The target was a C2 domain-containing protein from Rhabditida.

Target sequence: MAIFNGTAKIRVIEARDLRPTEWSKRFNINSDQTVFLDSYVNVDCDEYHIGQTLTRPKTDTPVWNEDYEAEVHNGKALGFTVFHDCALPPDDFVANCRIPFDDLKLATSNDIWVDLEPHGQLHIVIELQGAVMEDTQDD

Starting minibinder sequence: YKFADDVSPRGKRNLRIFFRRLRRRVEEIRREYREEFGESGSEEELLELIEDHIRYGVDKLKEFPEGYGLKDDHLDDAEEYLLEEVQ

Co-folded model of the target and the binder:
Amino acid sequence: MAIFNGTAKIRVIEARDLRPTEWSKRFNINSDQTVFLDSYVNVDCDEYHIGQTLTRPKTDTPVWNEDYEAEVHNGKALGFTVFHDCALPPDDFVANCRIPFDDLKLATSNDIWVDLEPHGQLHIVIELQGAVMEDTQDD
Amino acid sequence: YKFADDVSPRGKRNLRIFFRRLRRRVEEIRREYREEFGESGSEEELLELIEDHIRYGVDKLKEFPEGYGLKDDHLDDAEEYLLEEVQ
């Protein structure tokens, strides 16, 4: 398993093919109306918070174009979680992804559409300045 | 409230946010109930309404706890704590 040490610059651009949660549809008993999300993206490195985008209301194709910078110490992966911003707590989990640093190229722009679980894709740009090393020599 | 030792920083952050927002919502529920019913209101009915909101929130977190950096046992502890707090 590889670890990264250095600076991560992250841009969260947009998402597509997001699906409403069962919670967001739960009491919409009279409607075939399109259920839109008020979505934001939470950005983490492993179990540590980096940042959170603003909420983009009433859309299943949100555009954020927000930038984050983090110093990473022995990081294994970046995490991106899409939430639906709810008046009644908690916010709904919509989708997420985990991107190991081993999947990213150093010293260049990683401009990618990543699959979200269970549905959707997220458009992000990641630039890493630092080193990727083997975490463990587990034989 | 005291977090279990194995709650990650991300889990703690999300749970603190949940507690803060839920407590604010509970205060709103109490205020709205008193404004509508005043002295003629039922304390038992108000408590049931509050407990329902707590259970709703925790049930939502339990549907996909790893999305919040949490585990089922963390959420069981949180629910028990919140239900006792509002008594």

Every structure and binding effect described here was predicted by computation rather than measured.

The first design carried G67F, in a binder loop after helix 2, and was predicted to be damaging relative to the start. The glycine had only grazed the target's T81, F83 and F93. The new ring settled against F93, but the binder's F64 lost its own contact there, suggesting that the two rings competed for one surface. Elsewhere, binder E63 reached target F27, while binder R10 lost touch with target D44. The start remained the running best.

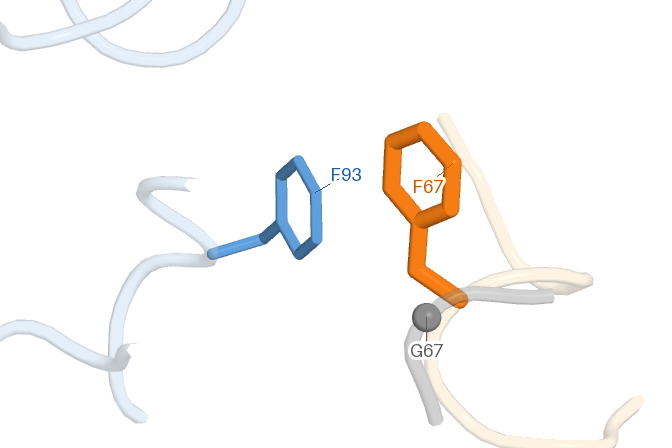
G67F beside target F93, with the old side chain in gray, the new one in orange and the target in blue. In every panel, a dashed line is a polar contact in that particular model; the text counts only contacts that most of the models share.

L22A, in binder helix 1, was predicted to be severely damaging. The leucine had rested against the target's P89, and with alanine the binder could no longer be placed reliably on the target. A lone methyl group was probably too short to cover the nonpolar proline ring.

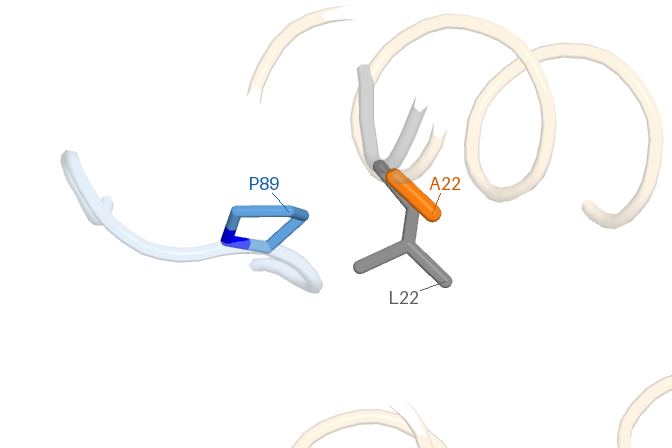
L22A overlaid on the earlier design's pose, near target P89.

Next door on the same helix, R21Y was also predicted to be highly damaging. The arginine had hydrogen-bonded to the backbone of target C86, lain against P89 and formed a salt bridge with D91. No convincing complex emerged with tyrosine, whose rigid, neutral ring may be a poor substitute for a flexible, positive side chain beside this acidic target loop.

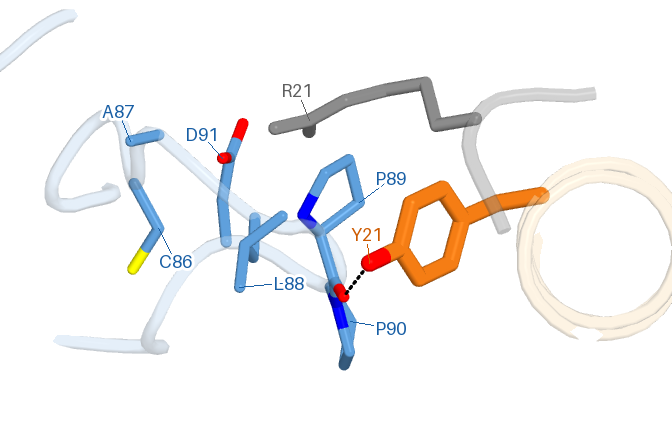
R21Y with the target loop from C86 to D91.

In binder helix 2, K60F was predicted to do heavy damage. The lysine had touched the target's W23, P90 and D92, with a hydrogen bond to the P90 backbone and a salt bridge to D92. The variant gave no dependable structure to inspect, though a bulky ring may have fitted badly where the slender lysine had run.

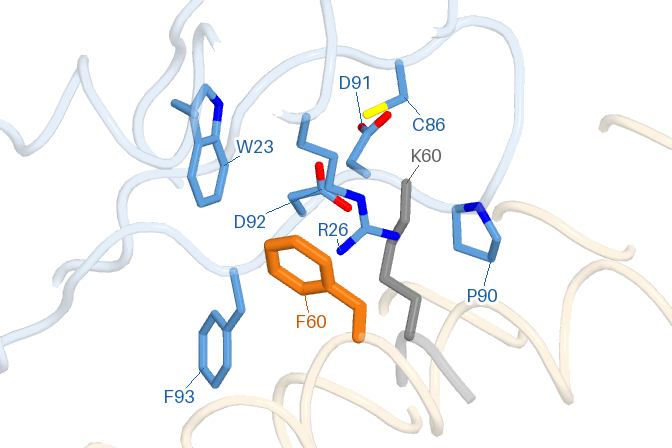
K60F among target residues including W23, P90 and D92.

Back in helix 1, R13Q was predicted to be strongly damaging. The arginine had leaned on the target's H49 and hydrogen-bonded to it, and after the change the binding arrangement was uncertain. Glutamine can also form hydrogen bonds, so its shorter reach or lack of charge may have been the problem.

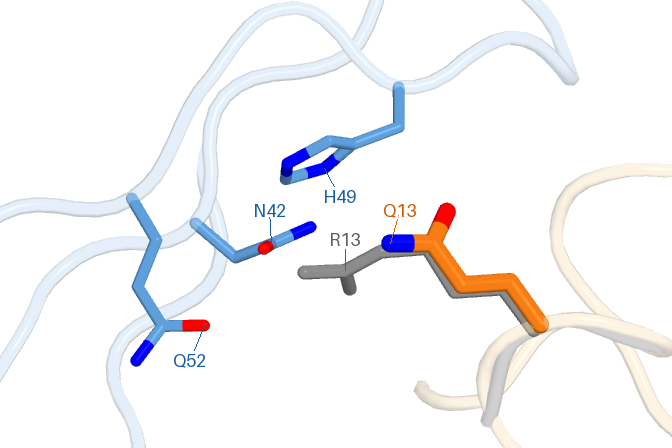
R13Q superimposed on the earlier design's pose, with target N42, H49 and Q52.

R10A/K60R changed both helices and was predicted to be very damaging, leaving no trustworthy complex. Binder R10 had contacted the target's D44 and E47, holding E47 through a salt bridge and a hydrogen bond between backbones. Alanine could not supply that salt bridge, while arginine at binder position 60 kept the charge but brought a broader tip. Either change, or both, could have been responsible.

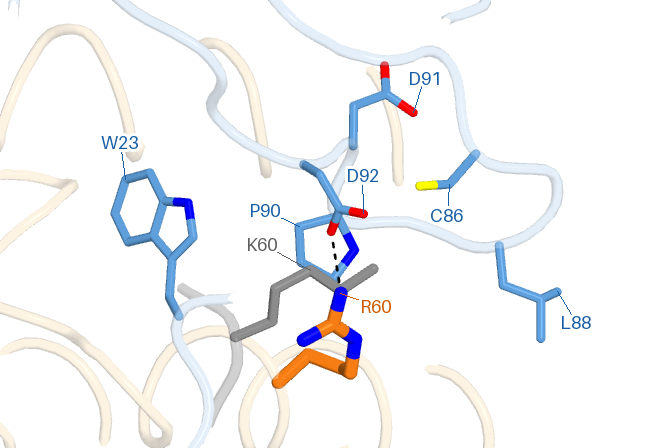
K60R with nearby target residues, including W23, P90 and D92.

R21V/G67R paired a helix 1 change with a loop change, and the prediction was again severe damage. Valine lacked the length and charge that binder R21 had used to reach target D91, and arginine added bulk where glycine had skimmed target F93. No reliable placement was found, and the two effects could not be separated.

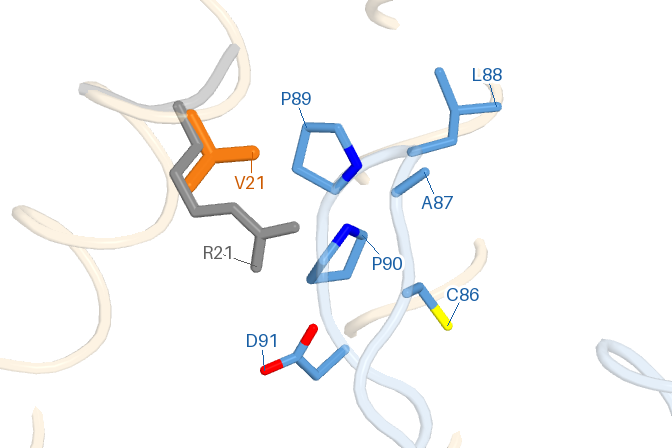
R21V laid over the earlier design's pose, beside target C86 through D91.

F64H, in the binder loop just past helix 2, was predicted to be strongly advantageous. Histidine sat against the target's F93 just as phenylalanine had, so the contacts did not explain the gain. Possibly a smaller, more polar ring suited the site while still offering a flat face. This design became the running best, and H64 was carried forward.

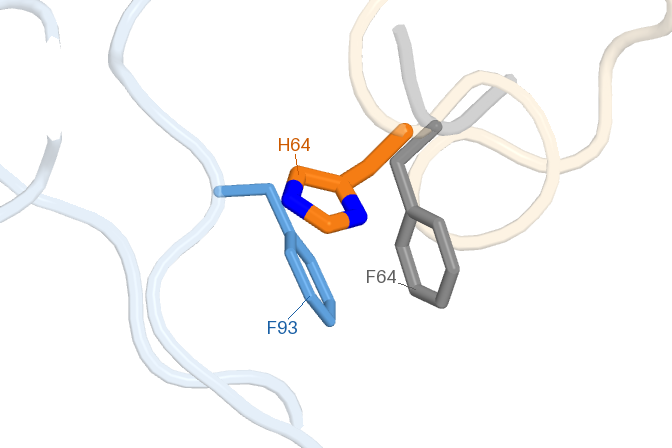
F64H next to target F93.

On that new background, R25D/K60N was predicted to be highly damaging, with no credible bound structure. Binder R25, in helix 1, had lain against target L88, and K60 had spanned target W23, P90 and D92. Both replacements were short and polar, and both made the binder more negative near an acidic loop. Lost packing or charge repulsion could have contributed, but neither change was tested alone.

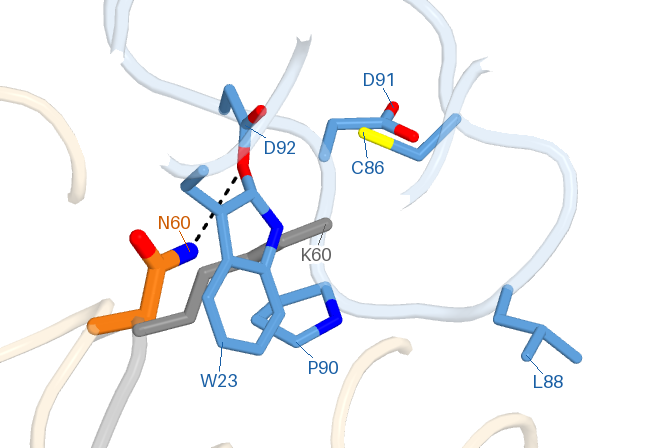
K60N shown with target W23, L88, P90, D92 and their neighbours.

Large damage was also predicted for R21F/G57I. Phenylalanine removed the group that had bonded to target C86 and D91. In helix 2, isoleucine put a branched side chain where glycine had only brushed target P89 and P90, which may have crowded them. The complex was too uncertain to interpret, and blame could not be assigned to either change.

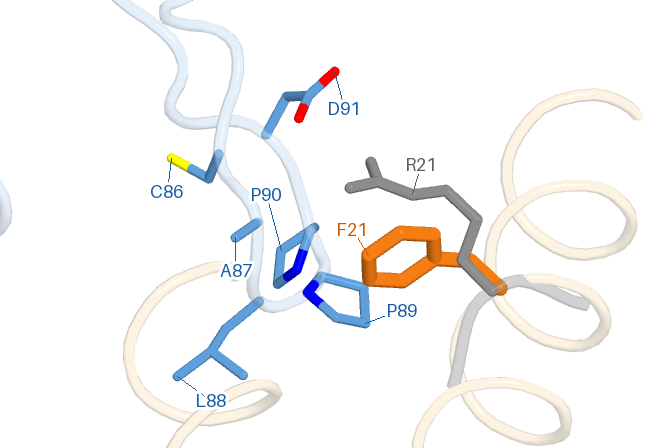
R21F mapped onto the earlier design's pose, with target residues including C86, P89 and D91.

V7M, in the binder loop before helix 1, was predicted to be advantageous. Neither valine nor methionine made lasting contact with the target, so the interface offered no direct explanation. An indirect effect on nearby binder S8 and R10, which held target E47, was one possibility. M7 joined H64 in the running best.

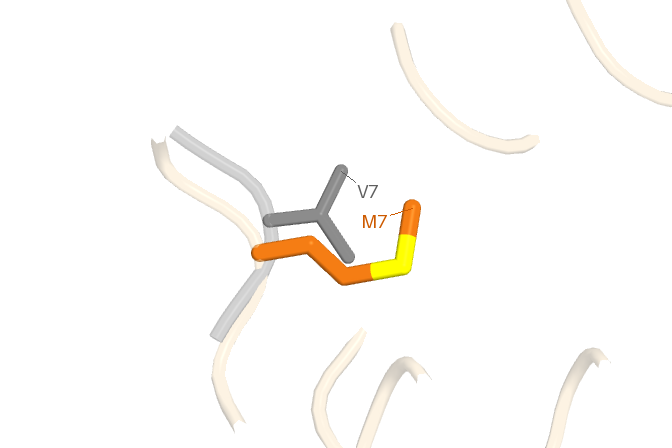
V7M, with no target residue close enough to be drawn.

L22M/L61M, with one change in each helix, came out as advantageous in the prediction. Binder M22 took over the leucine's contact with target P89, and M61 did the same at P90, although binder Y56 lost its contact with target L88. Methionine is nonpolar like leucine but unbranched and more flexible, so it may have moulded better to the proline rings. The gain belonged to the pair, and both were kept in the running best.

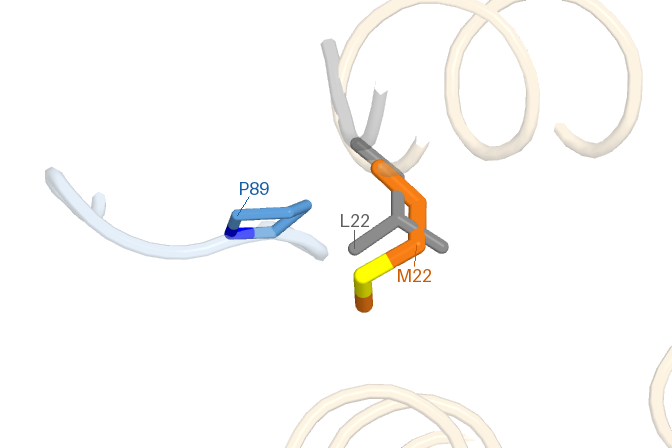
L22M against target P89.

K62L, in helix 2, was predicted to be tolerated, with no real gain or loss. Neither side chain engaged the target consistently, which probably explained why removing a charge mattered so little. The running best kept its lysine.

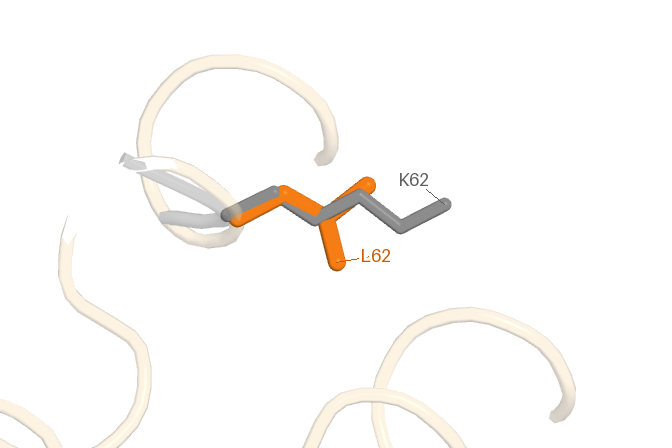
K62L, with no target residue near enough to appear.

R21W was predicted to be severely damaging. The arginine's links to target C86, P89 and D91 gave way to a complex with no well-defined arrangement. Tryptophan offers a broad surface and a hydrogen bond donor but no positive charge, and its result echoed that of tyrosine at this position.

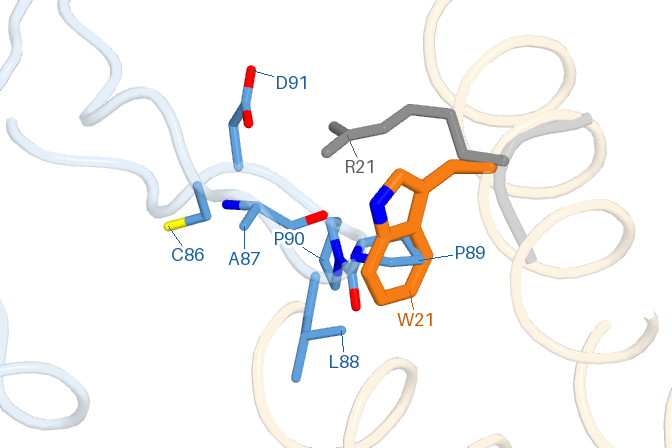
R21W placed on the earlier design's pose, alongside target C86 to D91.

K60V was predicted to be tolerated, leaving the design about level with the running best. Valine kept the contacts with target W23 and P90 but gave up the backbone hydrogen bond and the D92 salt bridge. Those polar bonds therefore seemed dispensable, at least on this background, and the earlier K60F result may have reflected shape more than lost charge. The change was not carried forward.

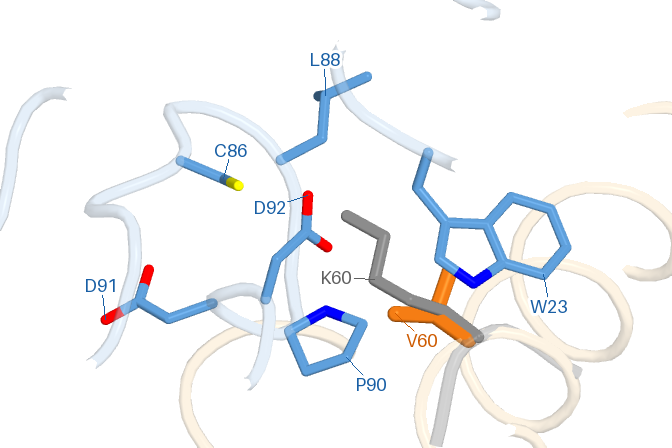
K60V with target residues including W23, P90 and D92.

R21K was predicted to be damaging. Lysine preserved the contacts with target C86, P89 and D91 and added a salt bridge to D85. Elsewhere, binder R13 gained a hydrogen bond to target Q52, and binder D59 lost contact with target W23. These shifts did not clearly account for the decline. Because the loss was milder than with the aromatic replacements, charge probably mattered here, with arginine's flat, branched tip perhaps giving better bonding geometry.

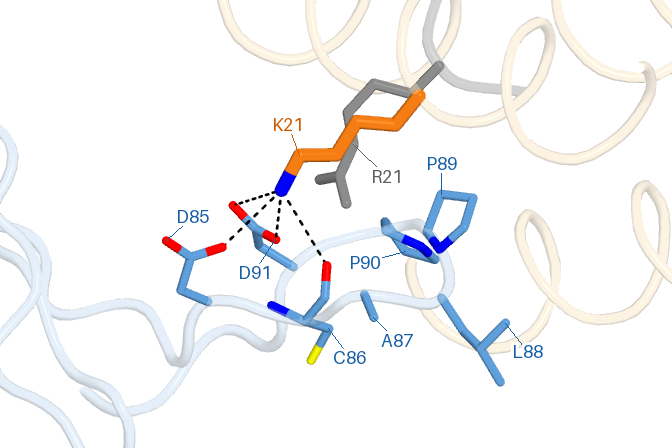
R21K beside the target stretch from D85 to D91.

In the loop after helix 2, H64R was predicted to be neutral. Arginine stayed against target F93 and also reached P118, while binder R10 slipped away from target D44. An aromatic ring was apparently unnecessary at position 64, and polarity may have been the useful trait that histidine and arginine shared. The running best retained histidine.

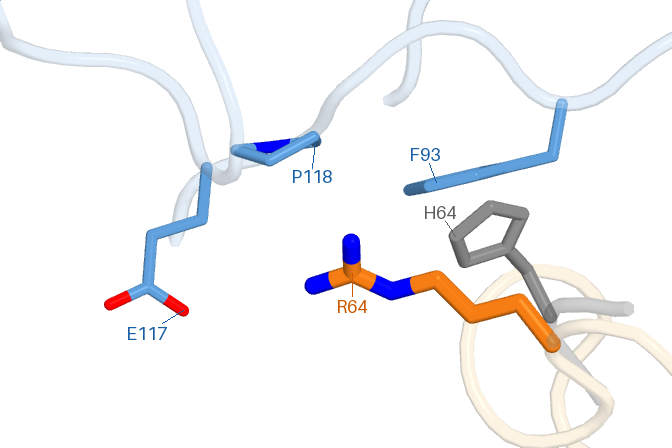
H64R with target F93, E117 and P118.

The prediction for Y56F, in helix 2, was that it would be tolerated without benefit. In the running best the tyrosine lay against target W23 and F27, and phenylalanine did likewise. The ring, rather than its hydroxyl, seemed to be what this aromatic patch used. Tyrosine stayed.

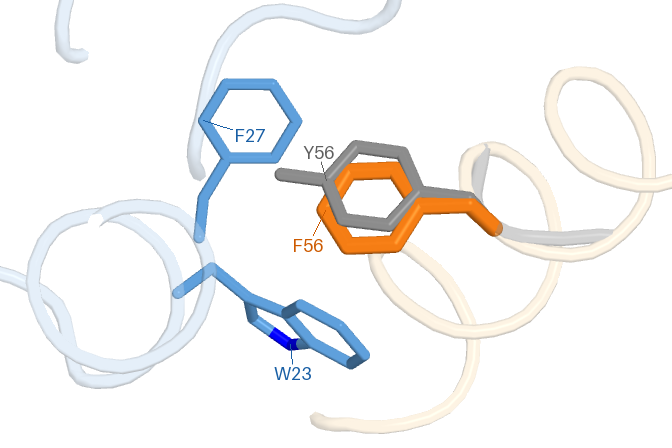
Y56F alongside target W23 and F27.

E63L, at the end of helix 2, was likewise predicted to be tolerated, with essentially no net effect. The glutamate had touched target W23 and formed a salt bridge with R26. Leucine lost the bridge, kept W23 and met target E22, while binder Y56 gained a hydrogen bond to W23. The gains and losses may have cancelled, and the change was not kept.

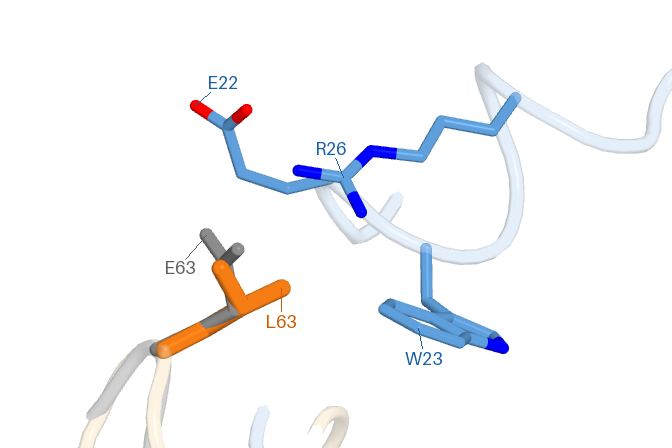
E63L near target E22, W23 and R26.

The best design overall was V7M/L22M/L61M/F64H, which was predicted to bind far better than the start and had a confidently modelled interface.

Its sequence: YKFADDMSPRGKRNLRIFFRRMRRRVEEIRREYREEFGESGSEEELLELIEDHIRYGVDKMKEHPEGYGLKDDHLDDAEEYLLEEVQ

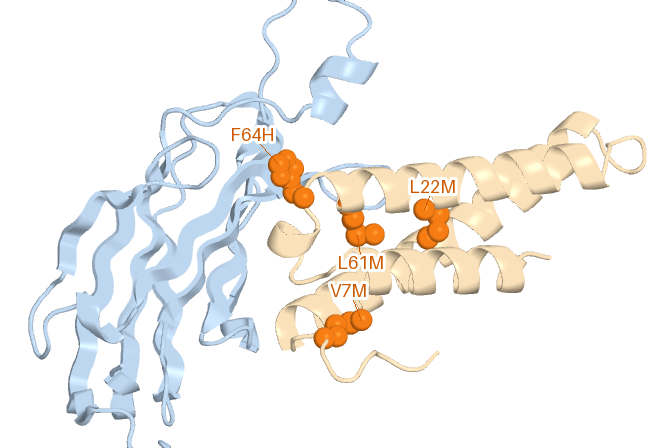
The whole final complex, with the target in pale blue, the binder in pale orange and the side chains that differ from the start as orange spheres.

Taken together, the predictions favored a binder that closely held the target loop from C86 to D91. That meant arginine at binder position 21, where lysine fell short and tyrosine or tryptophan cost far more. It also meant sizeable nonpolar side chains at positions 22 and 61 over the target's P89 and P90, with the methionine pair doing best and alanine at 22 doing badly. Along target E47 to H49, the predictions favored arginine over glutamine at binder position 13. Binder R10, R25 and G57 looked prudent to keep, although each was altered only as part of a damaging pair.

Near target F93, the predictions favored histidine or arginine at binder position 64 and glycine over phenylalanine at 67, with the unvaried Y68 adding packing and hydrogen bonds to the target backbone. Methionine was preferred at binder position 7 despite making no steady contact. The area around target W23 was more forgiving, accepting tyrosine or phenylalanine at binder position 56, glutamate or leucine at 63, and lysine or valine at 60, where phenylalanine was the clearest side chain to avoid.